The target is a bacterial YdhG-like domain-containing protein.

Target sequence: MAENKTRANDASVRAYLDAIPDAARRQDCEAIVAMMSRVTGAPPVMWGGSIVGFDSYHYKYASGREGDAPLAGFSSRKGDISIYLSCEVPPTDALRERLGRHKMGKACLYVRRLEDVDQQVLEQLVAEAAAATRARYGR

Starting minibinder sequence: VLVFSASEYMDIAFNSDIDVDEFFDRSREVDYYEDGDGERYERAERELQRLIRRALDYLEALQ

Computed backbone of the complex, before any changes:
């Protein structure tokens, strides 16, 4: 009964997207679903109640602790969209300089609207993070 | 000590018992306010640390 963990589940991604009240935000999220599915080769899957993930990887720390995380993912949040990148490889300065308006956090990229960024650069950034994660964890 | 790497961030977010929405919301506030709003940063950082400690306690109990 691990009821509080954020895990891949069978909840409807369509229902999640349809529940987004702002049409521009919903359209941006639908575009991200298409892009991340293309990049990872995996269908969208809900992780918990608010995270749309694509594929997964299993990590194991030197301490012996292990778990699962989505290979790529995003969440529609108040104010912007959080794009969850692999923790293992940060985006390069060159890609970030070409991306457009964004905020980079520790493990997330924050984008208010997709029209604010070069979407081909965003796709490359996600693809590079996913590829690095796969190389690190043997996927 | 606390979340210093993105991999520890993912462990806390996806494999502990905390409210993942609250965790990501506080993380966003820390990321956005780090450079400019000391009071909002300090509040968000304090709440984030509370969540991290709860998550680490949970993960340690599983070991």
């Amino acid at each position: 009964m691990a009821e509080n963990k954020t895990r891949a589940n069978d909840a409807s991604v369509r229902a999640y997207l349809d529940a987004i009240p702002d049409a521009a935000r919903r359209q941006d999220c639908e575009a991200i679903v298409a892009m991340m599915s293309r990049v990872t080769g995996a269908p969208p899957v809900m992780w918990g109640g608010s995270i749309v993930g694509f594929d997964s990887y299993h990590y194991k720390y030197a301490s012996g602790r292990e778990g699962d995380a989505p290979l790529a993912g995003f969440s529609s949040r108040k104010g912007d969209i959080s794009i969850y990148l692999s923790c293992e490889v940060p985006p390069t300065d060159a890609l970030r300089e070409r991306l457009g308006r964004h905020k980079m956090g520790k493990a997330c990229l924050y984008v208010r609207r997709l029209e604010d960024v070069d979407q081909q650069v965003l796709e490359q950034l996600v693809a590079e993070a996913a590829a690095a994660t796969r190389a690190r964890y043997g996927r | 000590v606390l979340v210093f790497s993105a991999s520890e961030y993912m462990d806390i977010a996806f494999n502990s018992d905390i409210d993942v929405d609250e965790f990501f919301d506080r993380s966003r506030e820390v990321d956005y306010y780090e450079d400019g709003d000391g009071e909002r940063y300090e509040r968000a950082e304090r709440e984030l640390q509370r969540l991290i400690r709860r998550a680490l306690d949970y993960l340690e109990a599983l070991q």

All structures and binding outcomes described here are computed; none is measured.

## Round 1: Met10Glu

Met10Glu puts a charge in the binder's first helix, where methionine grazes target Tyr57, Tyr59 and Leu85. The variant scores below the starting design, which remains the parent. No reliable pose emerges, but a carboxylate probably suits these largely nonpolar surroundings poorly.

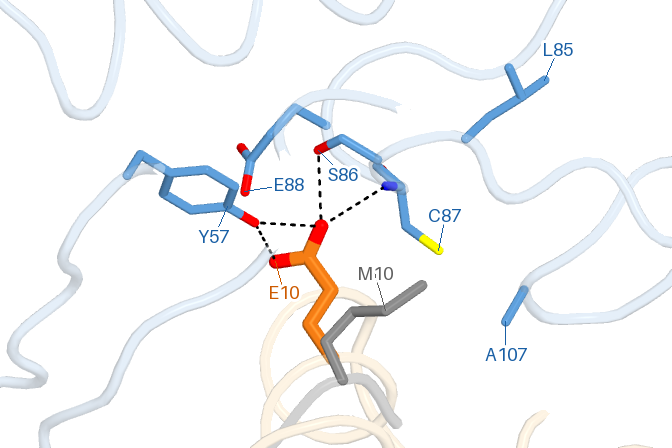
Met10Glu, with the old side chain in gray, the new one in orange, and target residues including Tyr57, Leu85 and Glu88 in blue. In every panel, a dashed line is a polar contact in that particular model; the text follows the consensus of the predictions, so the two can differ.

## Round 2: Asp11Ala

Binder Asp11 hydrogen-bonds to target Tyr59, rests against Tyr61 and forms a salt bridge with Arg65. Asp11Ala scores level with the parent and is not kept. Alanine retains only packing with Tyr59, while binder Ala6 and Ser7 change partners, so the charge appears dispensable.

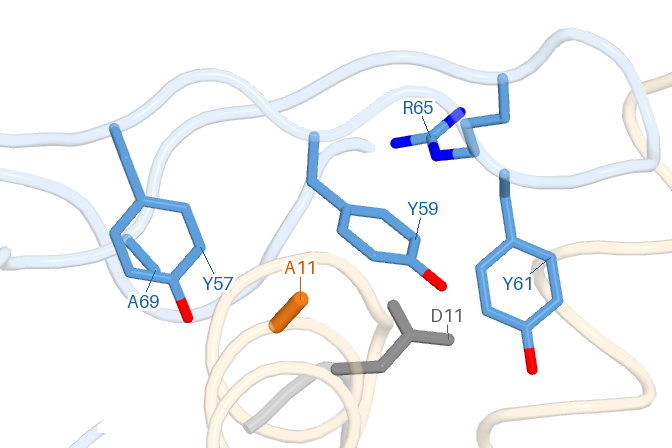
Asp11Ala with target Tyr57, Tyr59, Tyr61 and Arg65.

## Round 3: Asp31Pro

Asp31Pro alters the binder's second helix, where aspartate contacts target Gly105 and hydrogen-bonds to Tyr110 and, through its backbone, Lys103. The result is a far poorer predicted binder. It cannot be placed with confidence; proline, which lacks an amide hydrogen, may distort the helix as well as remove the bond to Tyr110.

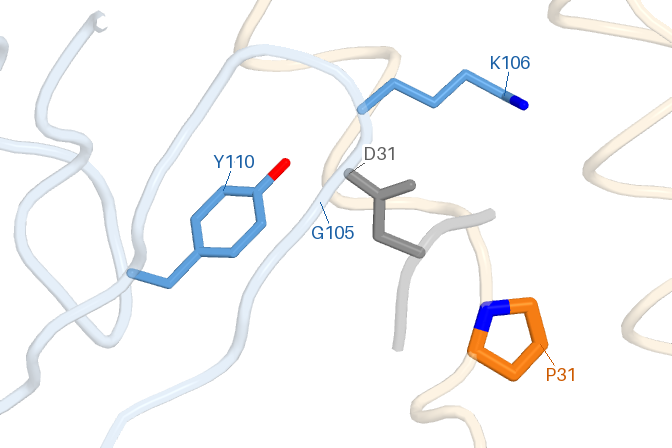
Asp31Pro overlaid on the parent's pose, with target Gly105, Lys106 and Tyr110.

## Round 4: Met10Leu

Met10Leu replaces the binder methionine lying loosely beside target Tyr57, Tyr59 and Leu85. The score is essentially unchanged, and the parent stays. Leucine settles against Tyr57, suggesting that another hydrophobic side chain can serve here.

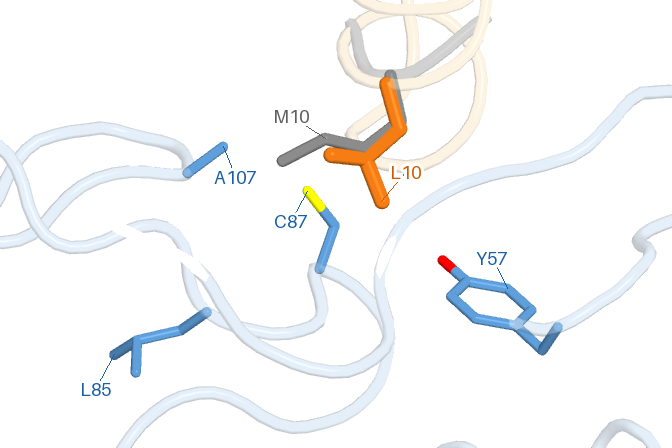
Met10Leu beside target Tyr57, Leu85, Cys87 and Ala107.

## Round 5: Phe24Lys

Phe24Lys removes a ring in the binder's second helix that lies against target Ile51 and Tyr84. By the score, the variant is inferior. Its pose is too uncertain to read, but a charged amine is likely a poor replacement on this hydrophobic patch.

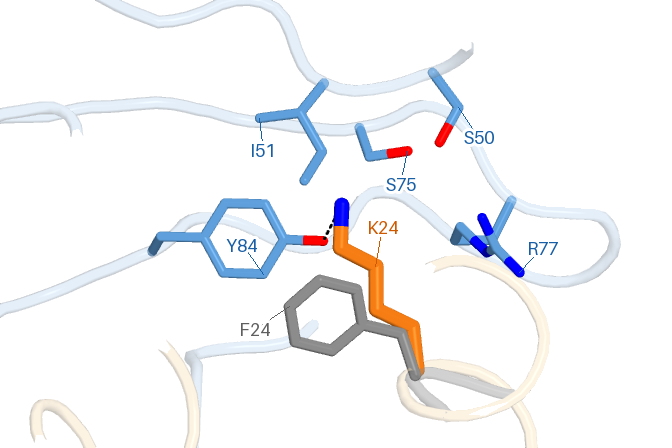
Phe24Lys with target Ile51, Arg77 and Tyr84.

## Round 6: Arg28Tyr

Binder Arg28 forms a salt bridge with target Asp80 and leans on Tyr110. Arg28Tyr scores about the same as the parent, so arginine stays. Tyrosine touches both partners and hydrogen-bonds to Asp80, which plausibly compensates for the lost charge pair.

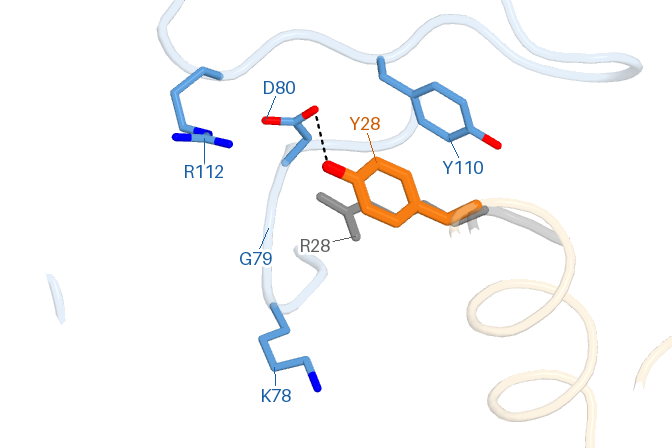
Arg28Tyr near target Asp80 and Tyr110.

## Round 7: Ser27Leu

Ser27Leu enlarges a residue in the binder's second helix that only brushes target Tyr110. This design scores far above the parent and takes its place.

Leucine lies against target Lys106, whose long hydrocarbon stem offers a nonpolar surface despite its charged tip. The first helix also changes contacts: binder Tyr9 gains target Lys106, and binder Met10 gains target Tyr84 and Ala107, while binder Ala6 loses target Cys87 and binder Ser7 loses target Tyr61. The improvement probably combines local hydrophobic packing with this wider adjustment.

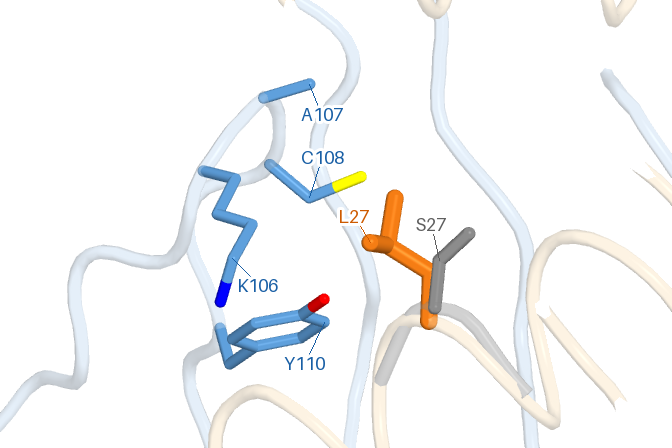
Ser27Leu with target Lys106, Ala107, Cys108 and Tyr110.

## Round 8: Val20Gln

Binder Val20, early in the second helix, contacts target Thr6 and Ile51. Val20Gln makes no clear difference to the score and is set aside. Glutamine merely skims target Trp47, Gly48 and Ile51, so close packing here seems to contribute little.

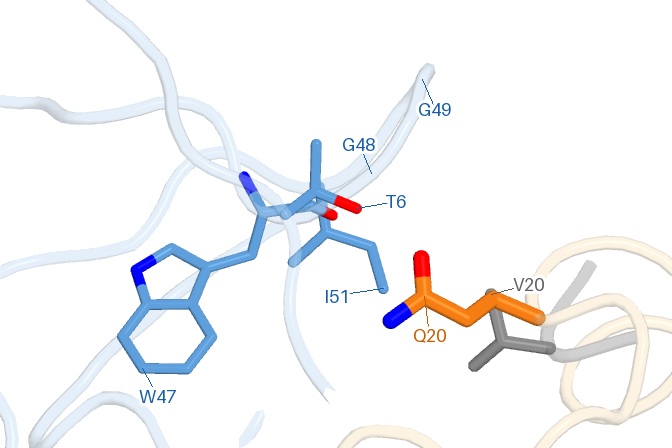
Val20Gln among target Thr6, Trp47, Gly48 and Ile51.

## Round 9: Phe14Arg

Phe14Arg replaces a ring in the binder's first helix that nestles among target Thr6, Trp47, Ile51, Ala69 and Pro70. The variant is a poorer predicted binder. Arginine keeps Thr6 and Trp47 and hydrogen-bonds to the backbone of target Asp68, but loses the rest, and other first-helix contacts fall away. The new bond apparently cannot repay the cost of charge in a hydrophobic pocket.

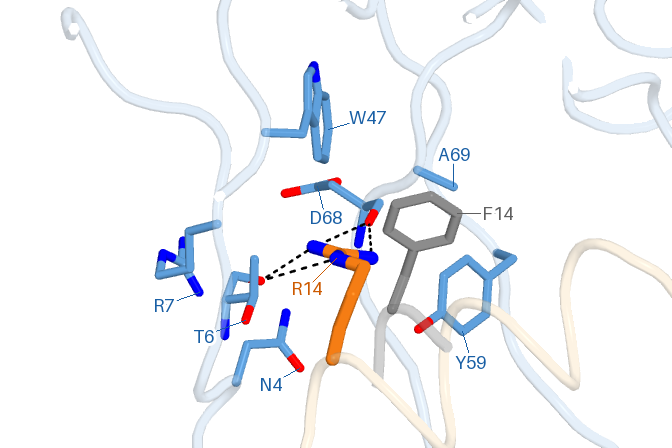
Phe14Arg with target Thr6, Trp47, Asp68 and Ala69.

## Round 10: Tyr32Leu

Binder Tyr32 hydrogen-bonds to target Asp80 and sits against Lys103 and Tyr110. Tyr32Leu scores below the parent. Leucine reaches only Lys103, which also loses its hydrogen bond with the backbone of binder Asp31. Both the ring and its hydroxyl may matter, though this substitution cannot separate them.

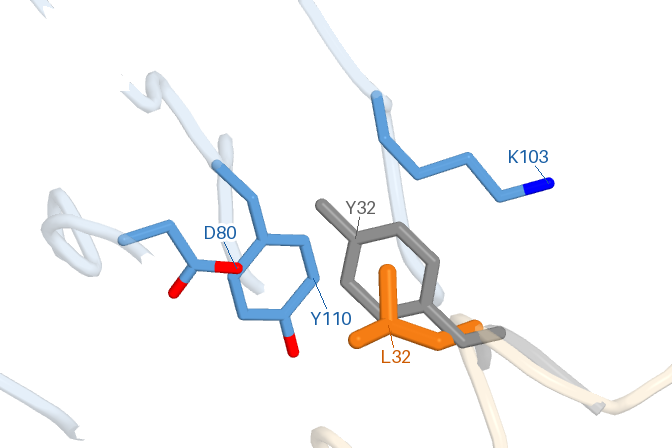
Tyr32Leu beside target Asp80, Lys103 and Tyr110.

## Round 11: Glu34Asp

Glu34Asp shortens a binder side chain that forms a salt bridge with target Lys106. Variant and parent score alike, and glutamate is retained. Aspartate loses the bridge and has only glancing contact with target Lys103, implying that this charge pair adds little.

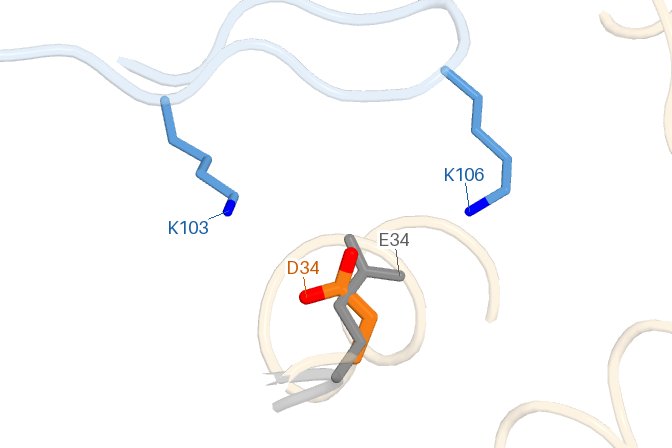
Glu34Asp with target Lys103 and Lys106.

## Round 12: Phe14His

Phe14His changes the binder ring held by target Thr6, Trp47, Ile51, Ala69 and Pro70. The design is inferior to the parent by the score. Histidine gives up Ala69 and Pro70, while binder Met10 trades target Ala107 for Pro70. As with arginine, polarity is a likely liability in this pocket.

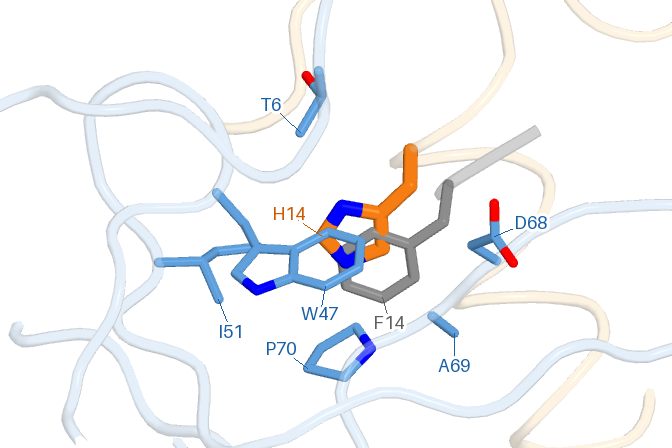
Phe14His among target Thr6, Trp47, Ile51, Ala69 and Pro70.

## Round 13: Asp11Met

Asp11Met removes the binder carboxylate that bonds to target Tyr59 and Arg65, alongside Tyr61. The score holds steady, as does the parent. Methionine only grazes target Tyr137, and binder Leu62 gains contact with target Arg65. Again the aspartate's interactions look replaceable.

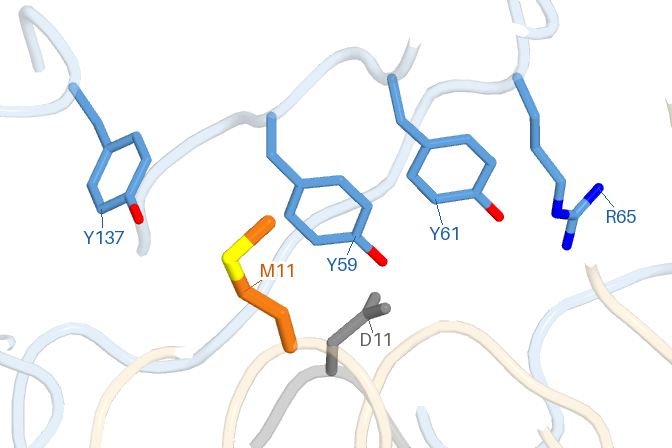
Asp11Met with target Tyr59, Tyr61, Arg65 and Tyr137.

## Round 14: Phe14Val

Phe14Val puts a small, branched side chain where the binder's phenylalanine meets target Thr6, Trp47, Ile51, Ala69 and Pro70. It yields a better predicted binder and joins Ser27Leu in the parent.

Valine keeps Thr6, Trp47 and Ala69, while binder Met10 leaves target Ala107 and takes over Ile51 and Pro70. Binder Asp11 exchanges a hydrogen bond to target Tyr59 for one to Tyr57. Unlike arginine and histidine, valine keeps the pocket nonpolar, and its small size may let neighboring residues fit more closely.

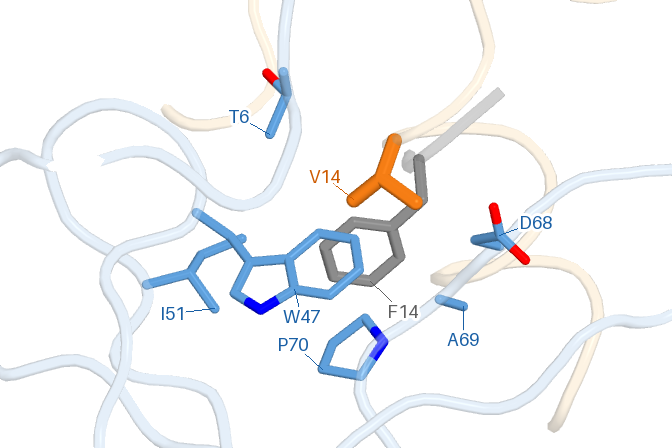
Phe14Val among target Thr6, Trp47, Ile51, Ala69 and Pro70.

## Round 15: Asp57Ala

Asp57Ala falls in the binder's third helix, at a position with no lasting target contact. It scores on a par with the parent and is not adopted. Alanine also stays clear of the target, which presumably explains the tie.

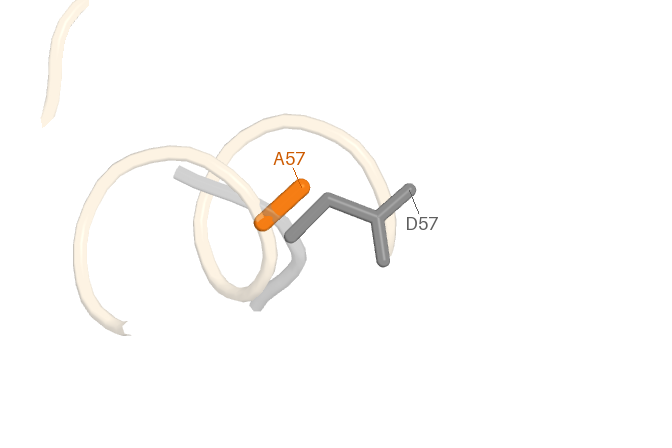
Asp57Ala, with no target residue near enough to draw.

## Round 16: Asp11His

Binder Asp11 now lies against target Tyr57, Tyr59 and Tyr61, hydrogen-bonding to Tyr59 through its backbone and to the others through its side chain. Asp11His is superior by the score and is carried forward.

Histidine preserves those hydrogen bonds and the packing with Tyr57 and Tyr59, though not with Tyr61. Binder Ala6 gains target Ala107, while binder Val14 and Tyr32 lose packing with target Ala69 and Asp80, respectively. The contacts alone do not explain the gain. A hydrogen-bonding ring may suit these tyrosines in a way alanine and methionine cannot, although those were tried in earlier parents.

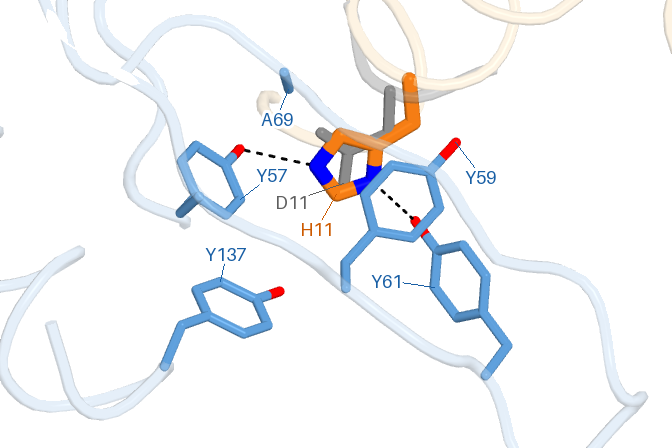
Asp11His with target Tyr57, Tyr59 and Tyr61.

## Round 17: Met10Ile

Met10Ile introduces branching where the binder's methionine now contacts target Ile51, Pro70 and Tyr84. The variant is a comparable predicted binder, so methionine stays. Isoleucine meets target Tyr84 and Ser86, and binder Val14 loses target Trp47. As with leucine, hydrophobic character seems to matter more than exact shape.

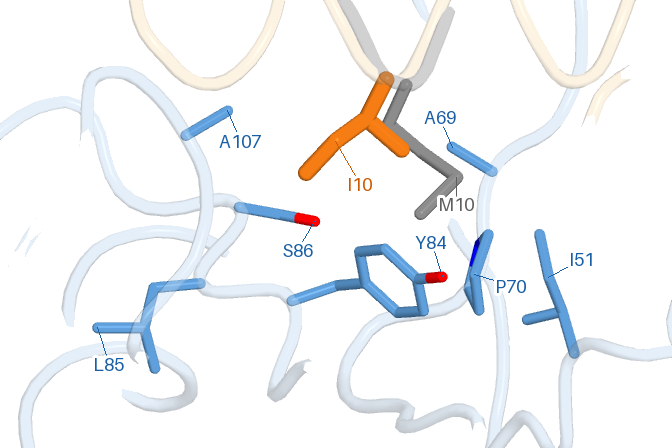
Met10Ile near target Ile51, Pro70, Tyr84 and Ser86.

## Final design

The best design combines Ser27Leu, Phe14Val and Asp11His. It scores far above the start, and its interface is predicted with confidence.

Final sequence: VLVFSASEYMHIAVNSDIDVDEFFDRLREVDYYEDGDGERYERAERELQRLIRRALDYLEALQ

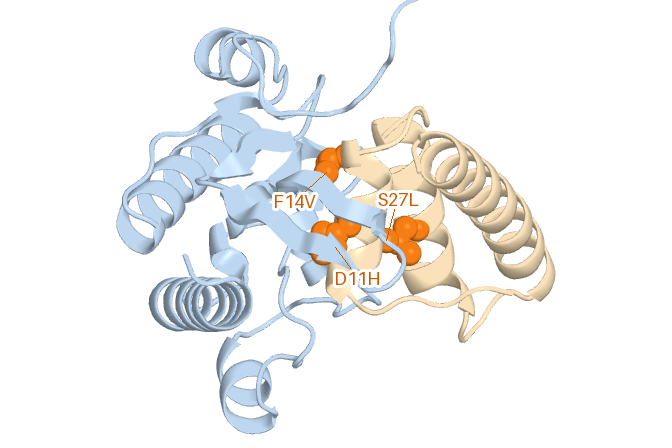
The final complex, with the target in pale blue, the binder in pale orange, and the substituted side chains His11, Val14 and Leu27 as orange spheres.

## What the predictions favor

The predictions favor a hydrophobic center supplied by the binder's first two helices. Leucine at binder position 27, against target Lys106, brings the largest gain. Binder Phe24 covers target Tyr84 and Cys108, and valine at binder position 14, against target Thr6 and Trp47, is preferred to phenylalanine. Binder position 10 accepts methionine, leucine or isoleucine.

Around that center, they favor rings that can hydrogen-bond: binder His11 among target Tyr57, Tyr59 and Tyr61, and binder Tyr32 by target Asp80 and Tyr110. Arginine or tyrosine serves at binder position 28, and positions 20, 34 and 57 tolerate the substitutions tried. Binder Asn15 bonds to target Tyr59 and Asp68, and binder Asp21 and Asp25 pair with target Arg77, but their importance is untested.

In the binder, the predictions argue against glutamate at position 10, lysine at 24, polar or charged side chains at 14, proline in place of Asp31, and leucine in place of Tyr32.